Side-chain swaps in an antibody Fv against a PPC domain-containing protein

The target is a PPC domain-containing protein from Chloroflexota: MREQIIYHLFGPNDLLIDTIQKIAFDNKIKKAVVLSFIGSAKKVSLSNLKDSKDKPEKSQISLEGTFEIISMTGHIIPVTGNKIRVHMHITLAKEDGSVFGGHLDEAILYTGGYLFLKVLEEF

The starting Fv, with heavy (HC) and light (LC) chains each numbered sequentially: VH: EVQLVESGPGLVKPSETLSLTCTVSRFSFSNVIYTWIRQPPGKGLEWIGGIRRDPFTFYSSWAKSRVTISVDTSKNQFSLKLSSVTAADTAVYYCARDNYDRDYQTRGIDLWGQGTLVTVSS VL: DIQMTQSPSSLSASVGDRVTITCQSIKSSSDLLVGWYQQKPGKAPKLLIYEASTLQSGVPSRFSGSGSGTDFTLTISSLQPEDFATYYCAGLGMFRPLVTFGQGTKVEIK

Co-folded model of the target and the binder:
């Protein structure tokens, strides 16, 4: 397995997931894991599992304001059709210290962020 | 079947704000961008912008300063406001569904409303 | 913004003819998704082809799309009476949801 760590500096107003998708596309990444992400967001969309019976359902949560991004964990994996999936969960805090999180649909960054991504490559 | 229907005034005075609403029979943000496209009489299609998830909106370069797209999920509606209109804004306005799946990197505007003519006349 | 240049602006053809319409982007298609749309007078556009070559469900197999990089083609293998319409290509951004339509190609009966 070849190890490669990609560092990416996000700027203000960058789209978090779309940018990771582009990083994966530009670097031909099929498998990767997030090592670290620290940053801030001003708009966030989450999709969280909702209390339901036999079939999982999701509630969308839209947040606008100023948020510290405390952590993001996730991966890039191959899917059918020679395509990839970027799958991230995020934890963020409001100015009063209250904490929210979940499955990240997208975020618009406030001051930016720092991503370290470990690429997994198999021969 | 999902259906999209445009509504709003067909006549708008110059310098005022054009305001349209699209009602969607089954509203969802899962892998969808709700989109506005216009077509001046006798001319081609022109993308205005769309909303992927509230509050994530995207606009063409000409639209950024004049257009606001918003959503009311409780009413299954998304809306277009275009400020400071001129005769050049006379067009048929379409709302549409853009199927956008980032996981599979597929995208297509596969469902269109019937369109509504808006005339800007002094 | 994405720029798409479509040609020809119009063409005349007979039923049964093979029709070819081209569309060109300024940038490489590596992060560009190309679609083809049909519009009949007084009606909304209809999606024919997405991702340059994938046929939309319910669209007849006489329609096909091809191309990569900056050059894309819509082909109608045997033109039918219902195919007289205006055709648009569209460039859609993969990583930002921007859209640009080509200028259109009117296919008329000869």

All structures and binding outcomes here are computed predictions, not measurements.

After HC F56Y and LC M94F, the predicted affinity is much lower. In the starting design, our template, HC F56 lies against target K43, V44, S45, E106, A107 and I108, and LC M94 against target F25 (residues without a chain label are the target's throughout). The variant cannot be placed reliably, so its contacts cannot tell us which swap is responsible.

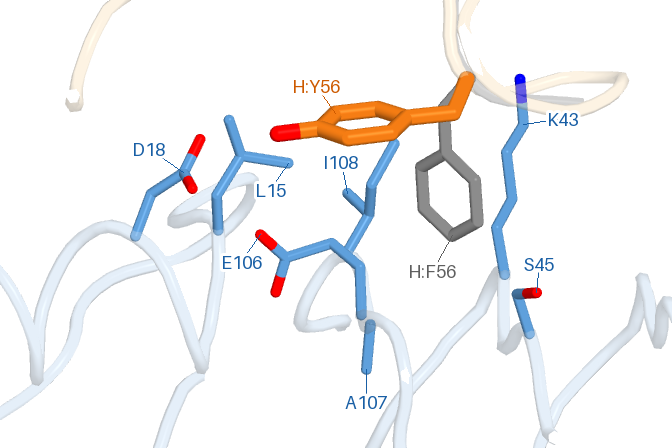
HC F56Y overlaid on the earlier pose near target K43, S45, E106 and I108, with the old side chain gray, the new one orange and target residues blue. Throughout, dashed lines are the polar contacts of just the one model drawn; the text follows the consensus of the predictions, so the two can differ.

HC Y100R is predicted to reduce affinity sharply. The tyrosine only grazes D18, and an arginine might seem a natural partner for that carboxylate, yet no dependable pose emerges. The contacts leave this loss unexplained.

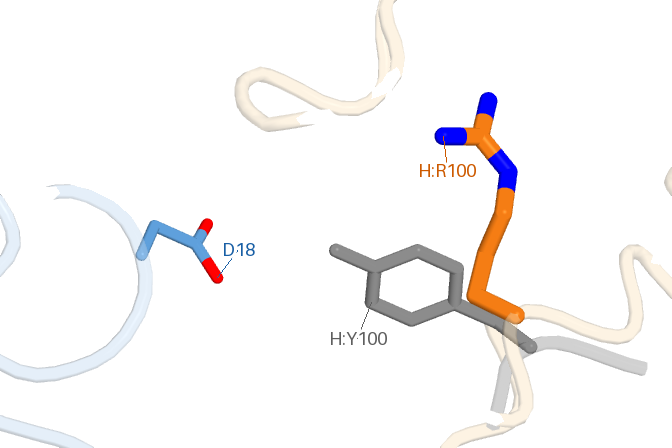
HC Y100R beside target D18.

For HC Y104R with LC M94R, the computed verdict is a gain. HC R104 keeps the backbone hydrogen bond to K83 but gives up the tyrosine's packing on V79. LC R94 rests on F25 as the methionine did, and arginine can suit an aromatic ring. Elsewhere, HC D54 adds hydrogen bonds to Q60 and S62, while LC D31 comes close to the like-charged D26. Neither swap can take the credit alone, and both enter the template.

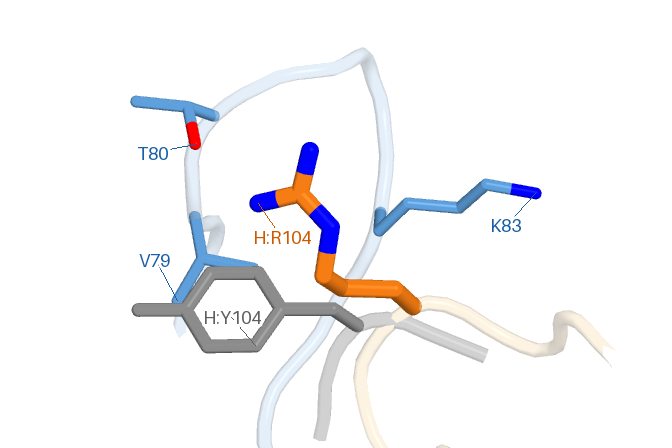
HC Y104R with target V79, T80 and K83.

After HC P55L and HC Q105Y, the modelled affinity is lower. The proline in CDR-H2 sits against K43, S62 and E64, whereas leucine only brushes the first two. HC Y105 finds packing on F25, which the glutamine hardly reached, but HC D54 loses its backbone hydrogen bonds to Q60 and S62. A loosened CDR-H2 may outweigh the new contact, and the template stays.

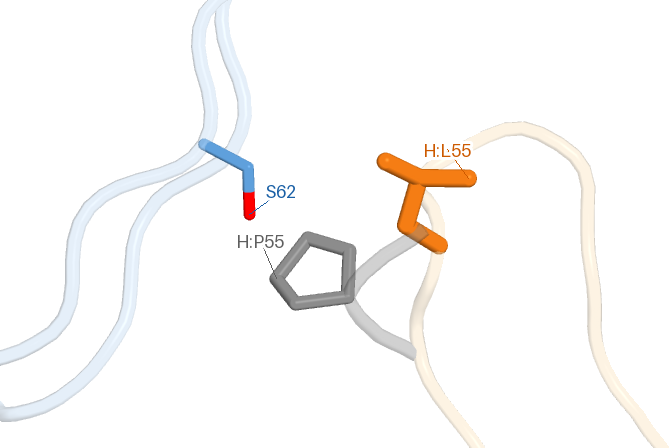
HC P55L near target S62, with the old binder overlaid on the new pose.

The HC R53V and LC R96G variant is predicted to weaken binding greatly. HC R53 packs against S45, Q60 and D105 and forms a salt bridge with D105, while the short, uncharged valine holds no lasting contact. HC R52 also loses its salt bridges to D18 and E106. LC 96 only skims D18 either way, so I suspect the heavy-chain swap, though it is not isolated.

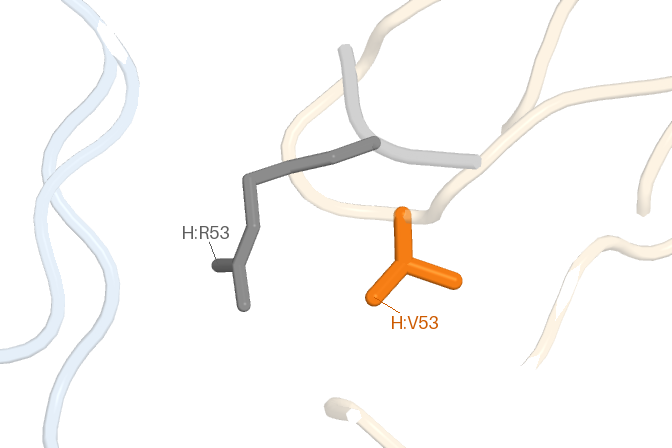
HC R53V, with the old binder overlaid on the new pose and no target residue near enough to draw.

For HC P55I, the predicted verdict is a gain. Isoleucine retains the proline's packing on K43, S62 and E64, adds V44, and makes a backbone hydrogen bond to K43. Unlike proline, it has an amide hydrogen to offer, and its β-branched shape plausibly suits these target strands. HC D54 loses its backbone bonds here too, so that loss is tolerable, while HC F29 and HC R53 make new contacts with Q60. This design becomes the template.

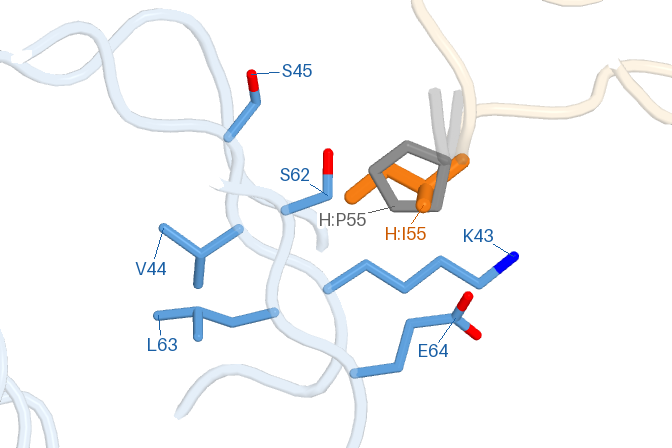
HC P55I among target K43, V44, S62 and E64.

After HC I55R and HC F56D, the expected affinity is far lower. Two hydrophobic side chains that covered the strands around K43 and V44 become charged, and the complex has no trustworthy pose. Burying charge there is probably costly, but the two effects cannot be separated.

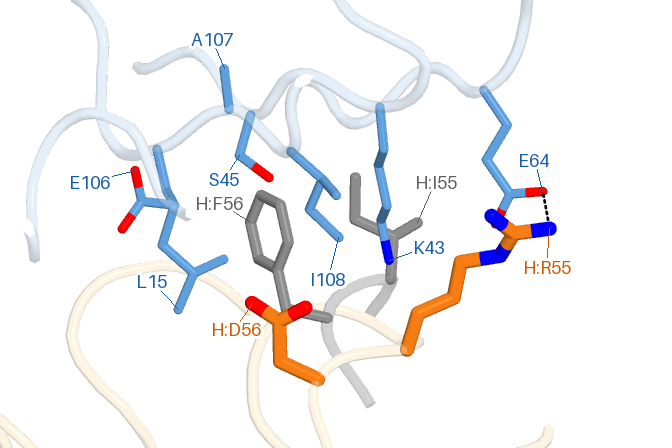
HC I55R and HC F56D near target K43, S45, E64 and E106.

HC F56Y with HC R102H is a strongly affinity-reducing change in the prediction. The tyrosine leaves the phenylalanine's broad patch and packs only on L15. In CDR-H3, HC R102 lies on I17, forms salt bridges with D18 and E106, and bonds to the D105 backbone; histidine trades all this for hydrogen bonds to Q21 and V86. Both designs with HC F56Y fare badly, hinting that the hydroxyl fits poorly, although each carries a second swap.

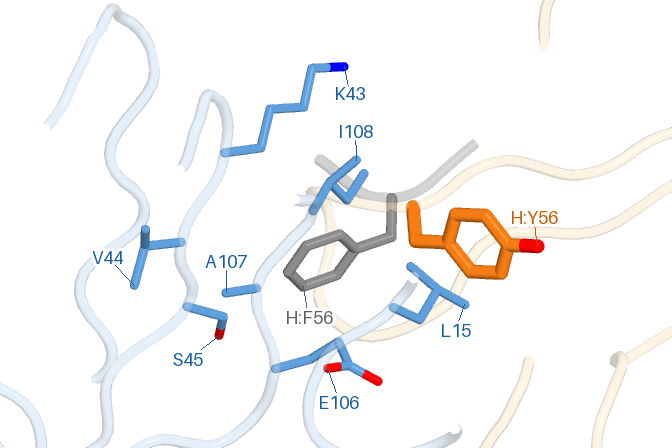
HC F56Y with target L15, K43, S45, E106 and I108.

For HC I55Y with HC R102L, the modelled verdict is a loss. The tyrosine lies on Q60 and S62, abandoning K43, V44 and E64, perhaps because the ring is too bulky for the isoleucine's site. Leucine packs on R85 and cannot make the arginine's salt bridges. Either swap could contribute.

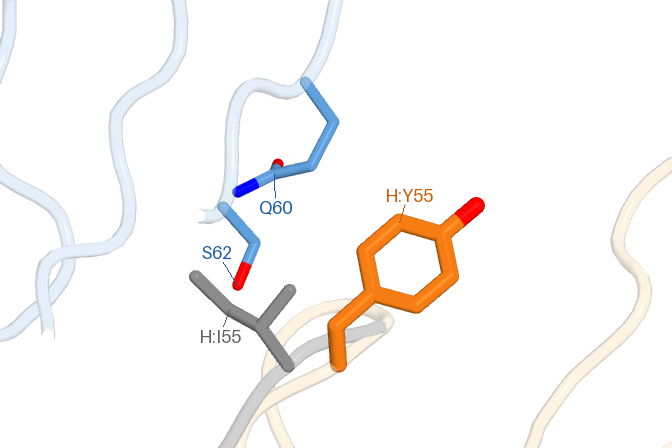
HC I55Y near target Q60 and S62, with the old binder overlaid on the new pose.

After HC F29S, the predicted affinity is about the same. Serine scarcely reaches Q60, where the phenylalanine packed, while HC R53 picks up a backbone hydrogen bond to that residue. The CDR-H1 ring seems dispensable, but with nothing gained the template keeps it.

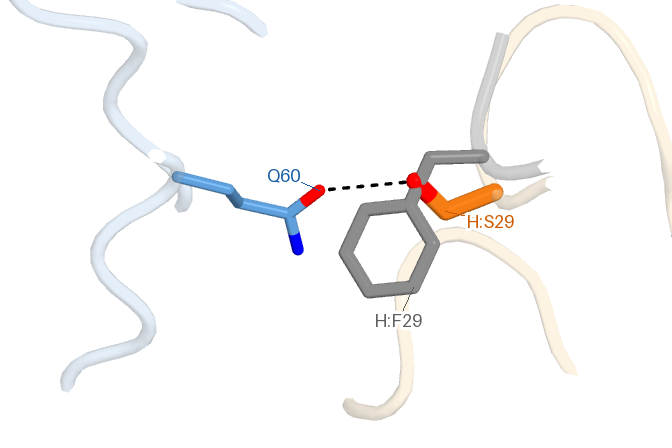
HC F29S beside target Q60.

LC F95I is computed to reduce affinity. The phenylalanine in CDR-L3 spans Q21, K22 and F25 on a target helix. Isoleucine packs on D14 and K22 instead, and LC R94 also comes off F25. New heavy-chain contacts with K43, I108 and K83 do not compensate, which suggests that the helix is better covered by a broad aromatic ring.

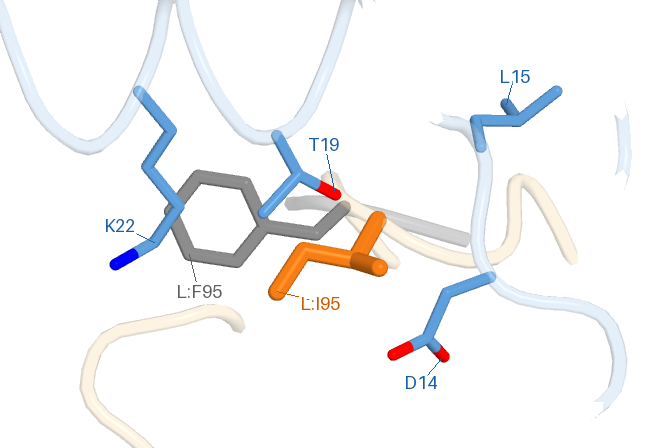
LC F95I with target D14, L15, T19 and K22, the old binder overlaid on the new pose.

For HC R102E, the predicted verdict is roughly neutral, and the template stands. Reversing the charge removes the salt bridges to D18 and E106 and the contacts with I17 and D105, leaving a backbone hydrogen bond to Q21. The contacts do not explain such tolerance. It does warn us against blaming the earlier HC R102H and HC R102L results on lost salt bridges.

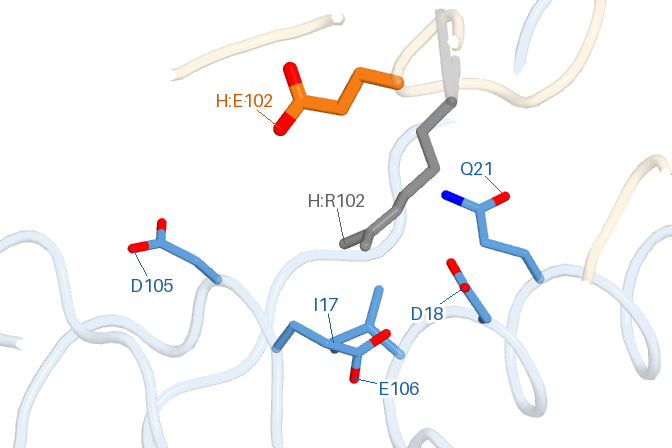
HC R102E near target I17, D18, Q21, D105 and E106.

After HC R52H and LC R94D, the computed affinity is much lower. Histidine, shorter and mostly uncharged, loses the arginine's salt bridge to D18 and finds no stable replacement. LC D94 leaves F25 and grazes D18, a like charge, and HC I55 slips off V44. Both swaps plausibly make the binder a poorer match for that acidic spot.

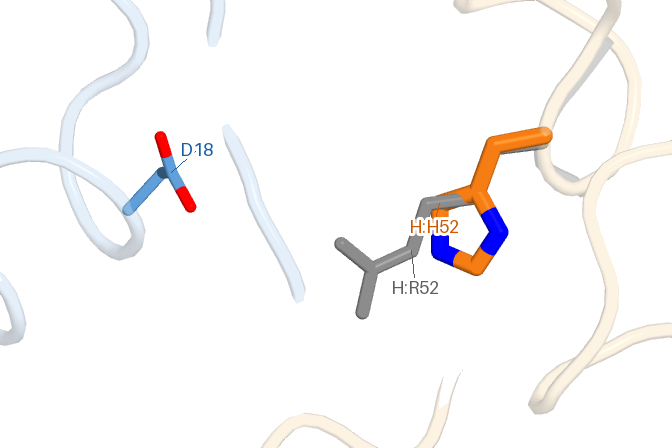
HC R52H beside target D18.

LC P97K is an affinity-reducing change in the model. The proline makes only glancing contact with L15 and D18, and lysine makes no persistent contact at all. So little changes at the interface that I would guess the proline matters for shaping CDR-L3.

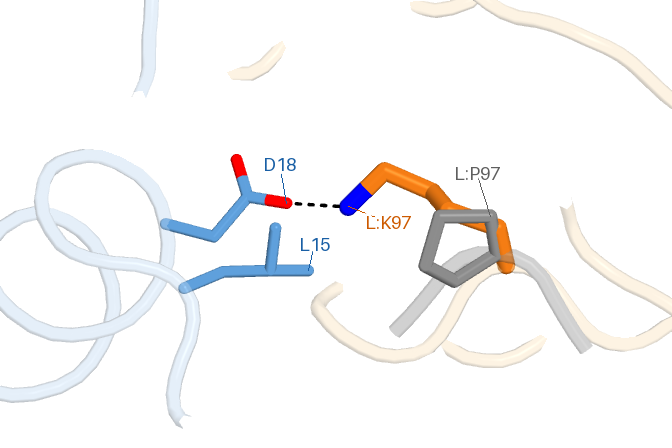
LC P97K near target L15 and D18.

For HC I55E, the predicted verdict is a large loss. Glutamate keeps the backbone hydrogen bond to K43 but loses the packing on K43, V44, S62 and E64, and the salt bridge from HC R52 to D18 also goes. The backbone bond alone evidently is not enough. The site seems to need nonpolar packing, and E64 may repel the carboxylate.

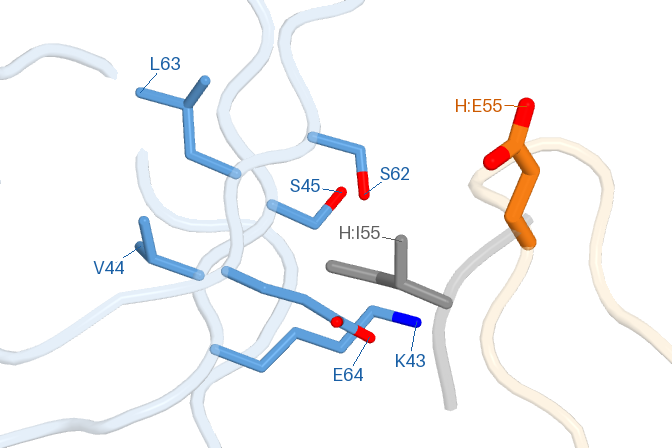
HC I55E among target K43, V44, S62 and E64.

After HC R53F and HC D54P, the expected affinity is lower. Phenylalanine packs on Q60 but cannot replace the arginine's hydrogen bonds to S45, S47 and Q60 or its salt bridge to D105. Proline lies against S45 and Q60, forfeiting the aspartate's hydrogen bond to S62. Together they exchange a polar network for packing, apparently a poor trade on this polar surface.

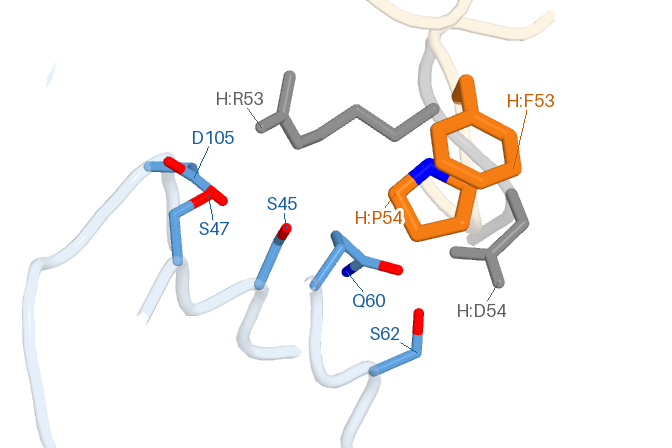
HC R53F and HC D54P with target S45, S47, Q60, S62 and D105.

The best design overall carries HC P55I, HC Y104R and LC M94R. It is predicted to bind far better than the starting Fv, with a confidently modelled interface: VH: EVQLVESGPGLVKPSETLSLTCTVSRFSFSNVIYTWIRQPPGKGLEWIGGIRRDIFTFYSSWAKSRVTISVDTSKNQFSLKLSSVTAADTAVYYCARDNYDRDRQTRGIDLWGQGTLVTVSS VL: DIQMTQSPSSLSASVGDRVTITCQSIKSSSDLLVGWYQQKPGKAPKLLIYEASTLQSGVPSRFSGSGSGTDFTLTISSLQPEDFATYYCAGLGRFRPLVTFGQGTKVEIK

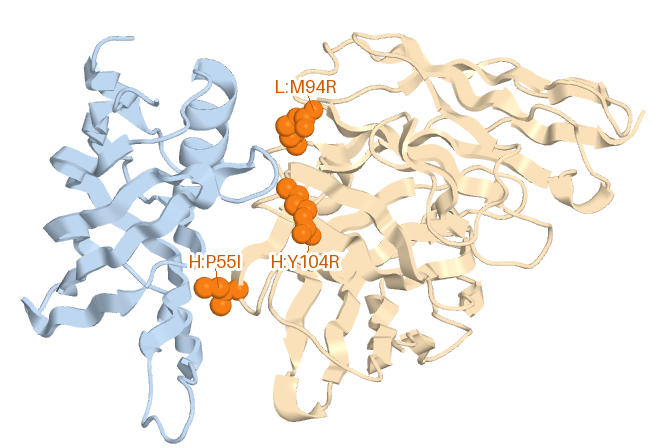
The whole final complex, with the target pale blue, the binder pale orange and the side chains that differ from the start as orange spheres.

The predictions favor a binder that covers the target's strands with CDR-H2 and its helix with CDR-L3. The clearest preferences, from single swaps, are isoleucine at HC 55 against K43, V44, S62 and E64, phenylalanine at LC 95 against Q21, K22 and F25, and the original HC Y100 and LC P97 near D18. Paired swaps suggest keeping phenylalanine at HC 56, arginines at HC 52 and HC 53 facing D18 and D105, and a hydrogen-bonding aspartate at HC 54. Arginines at HC 104 and LC 94 are favored as a pair, even though the former sits near the like-charged K83.

HC 29 tolerates serine and HC 102 tolerates glutamate, so not every contact is essential. The predictions argue against charged or bulky aromatic side chains at HC 55, added polarity at HC 56, and hydrophobic replacements at HC 53. They also discourage adding positive charge at HC 100 or LC 97 simply because D18 is close.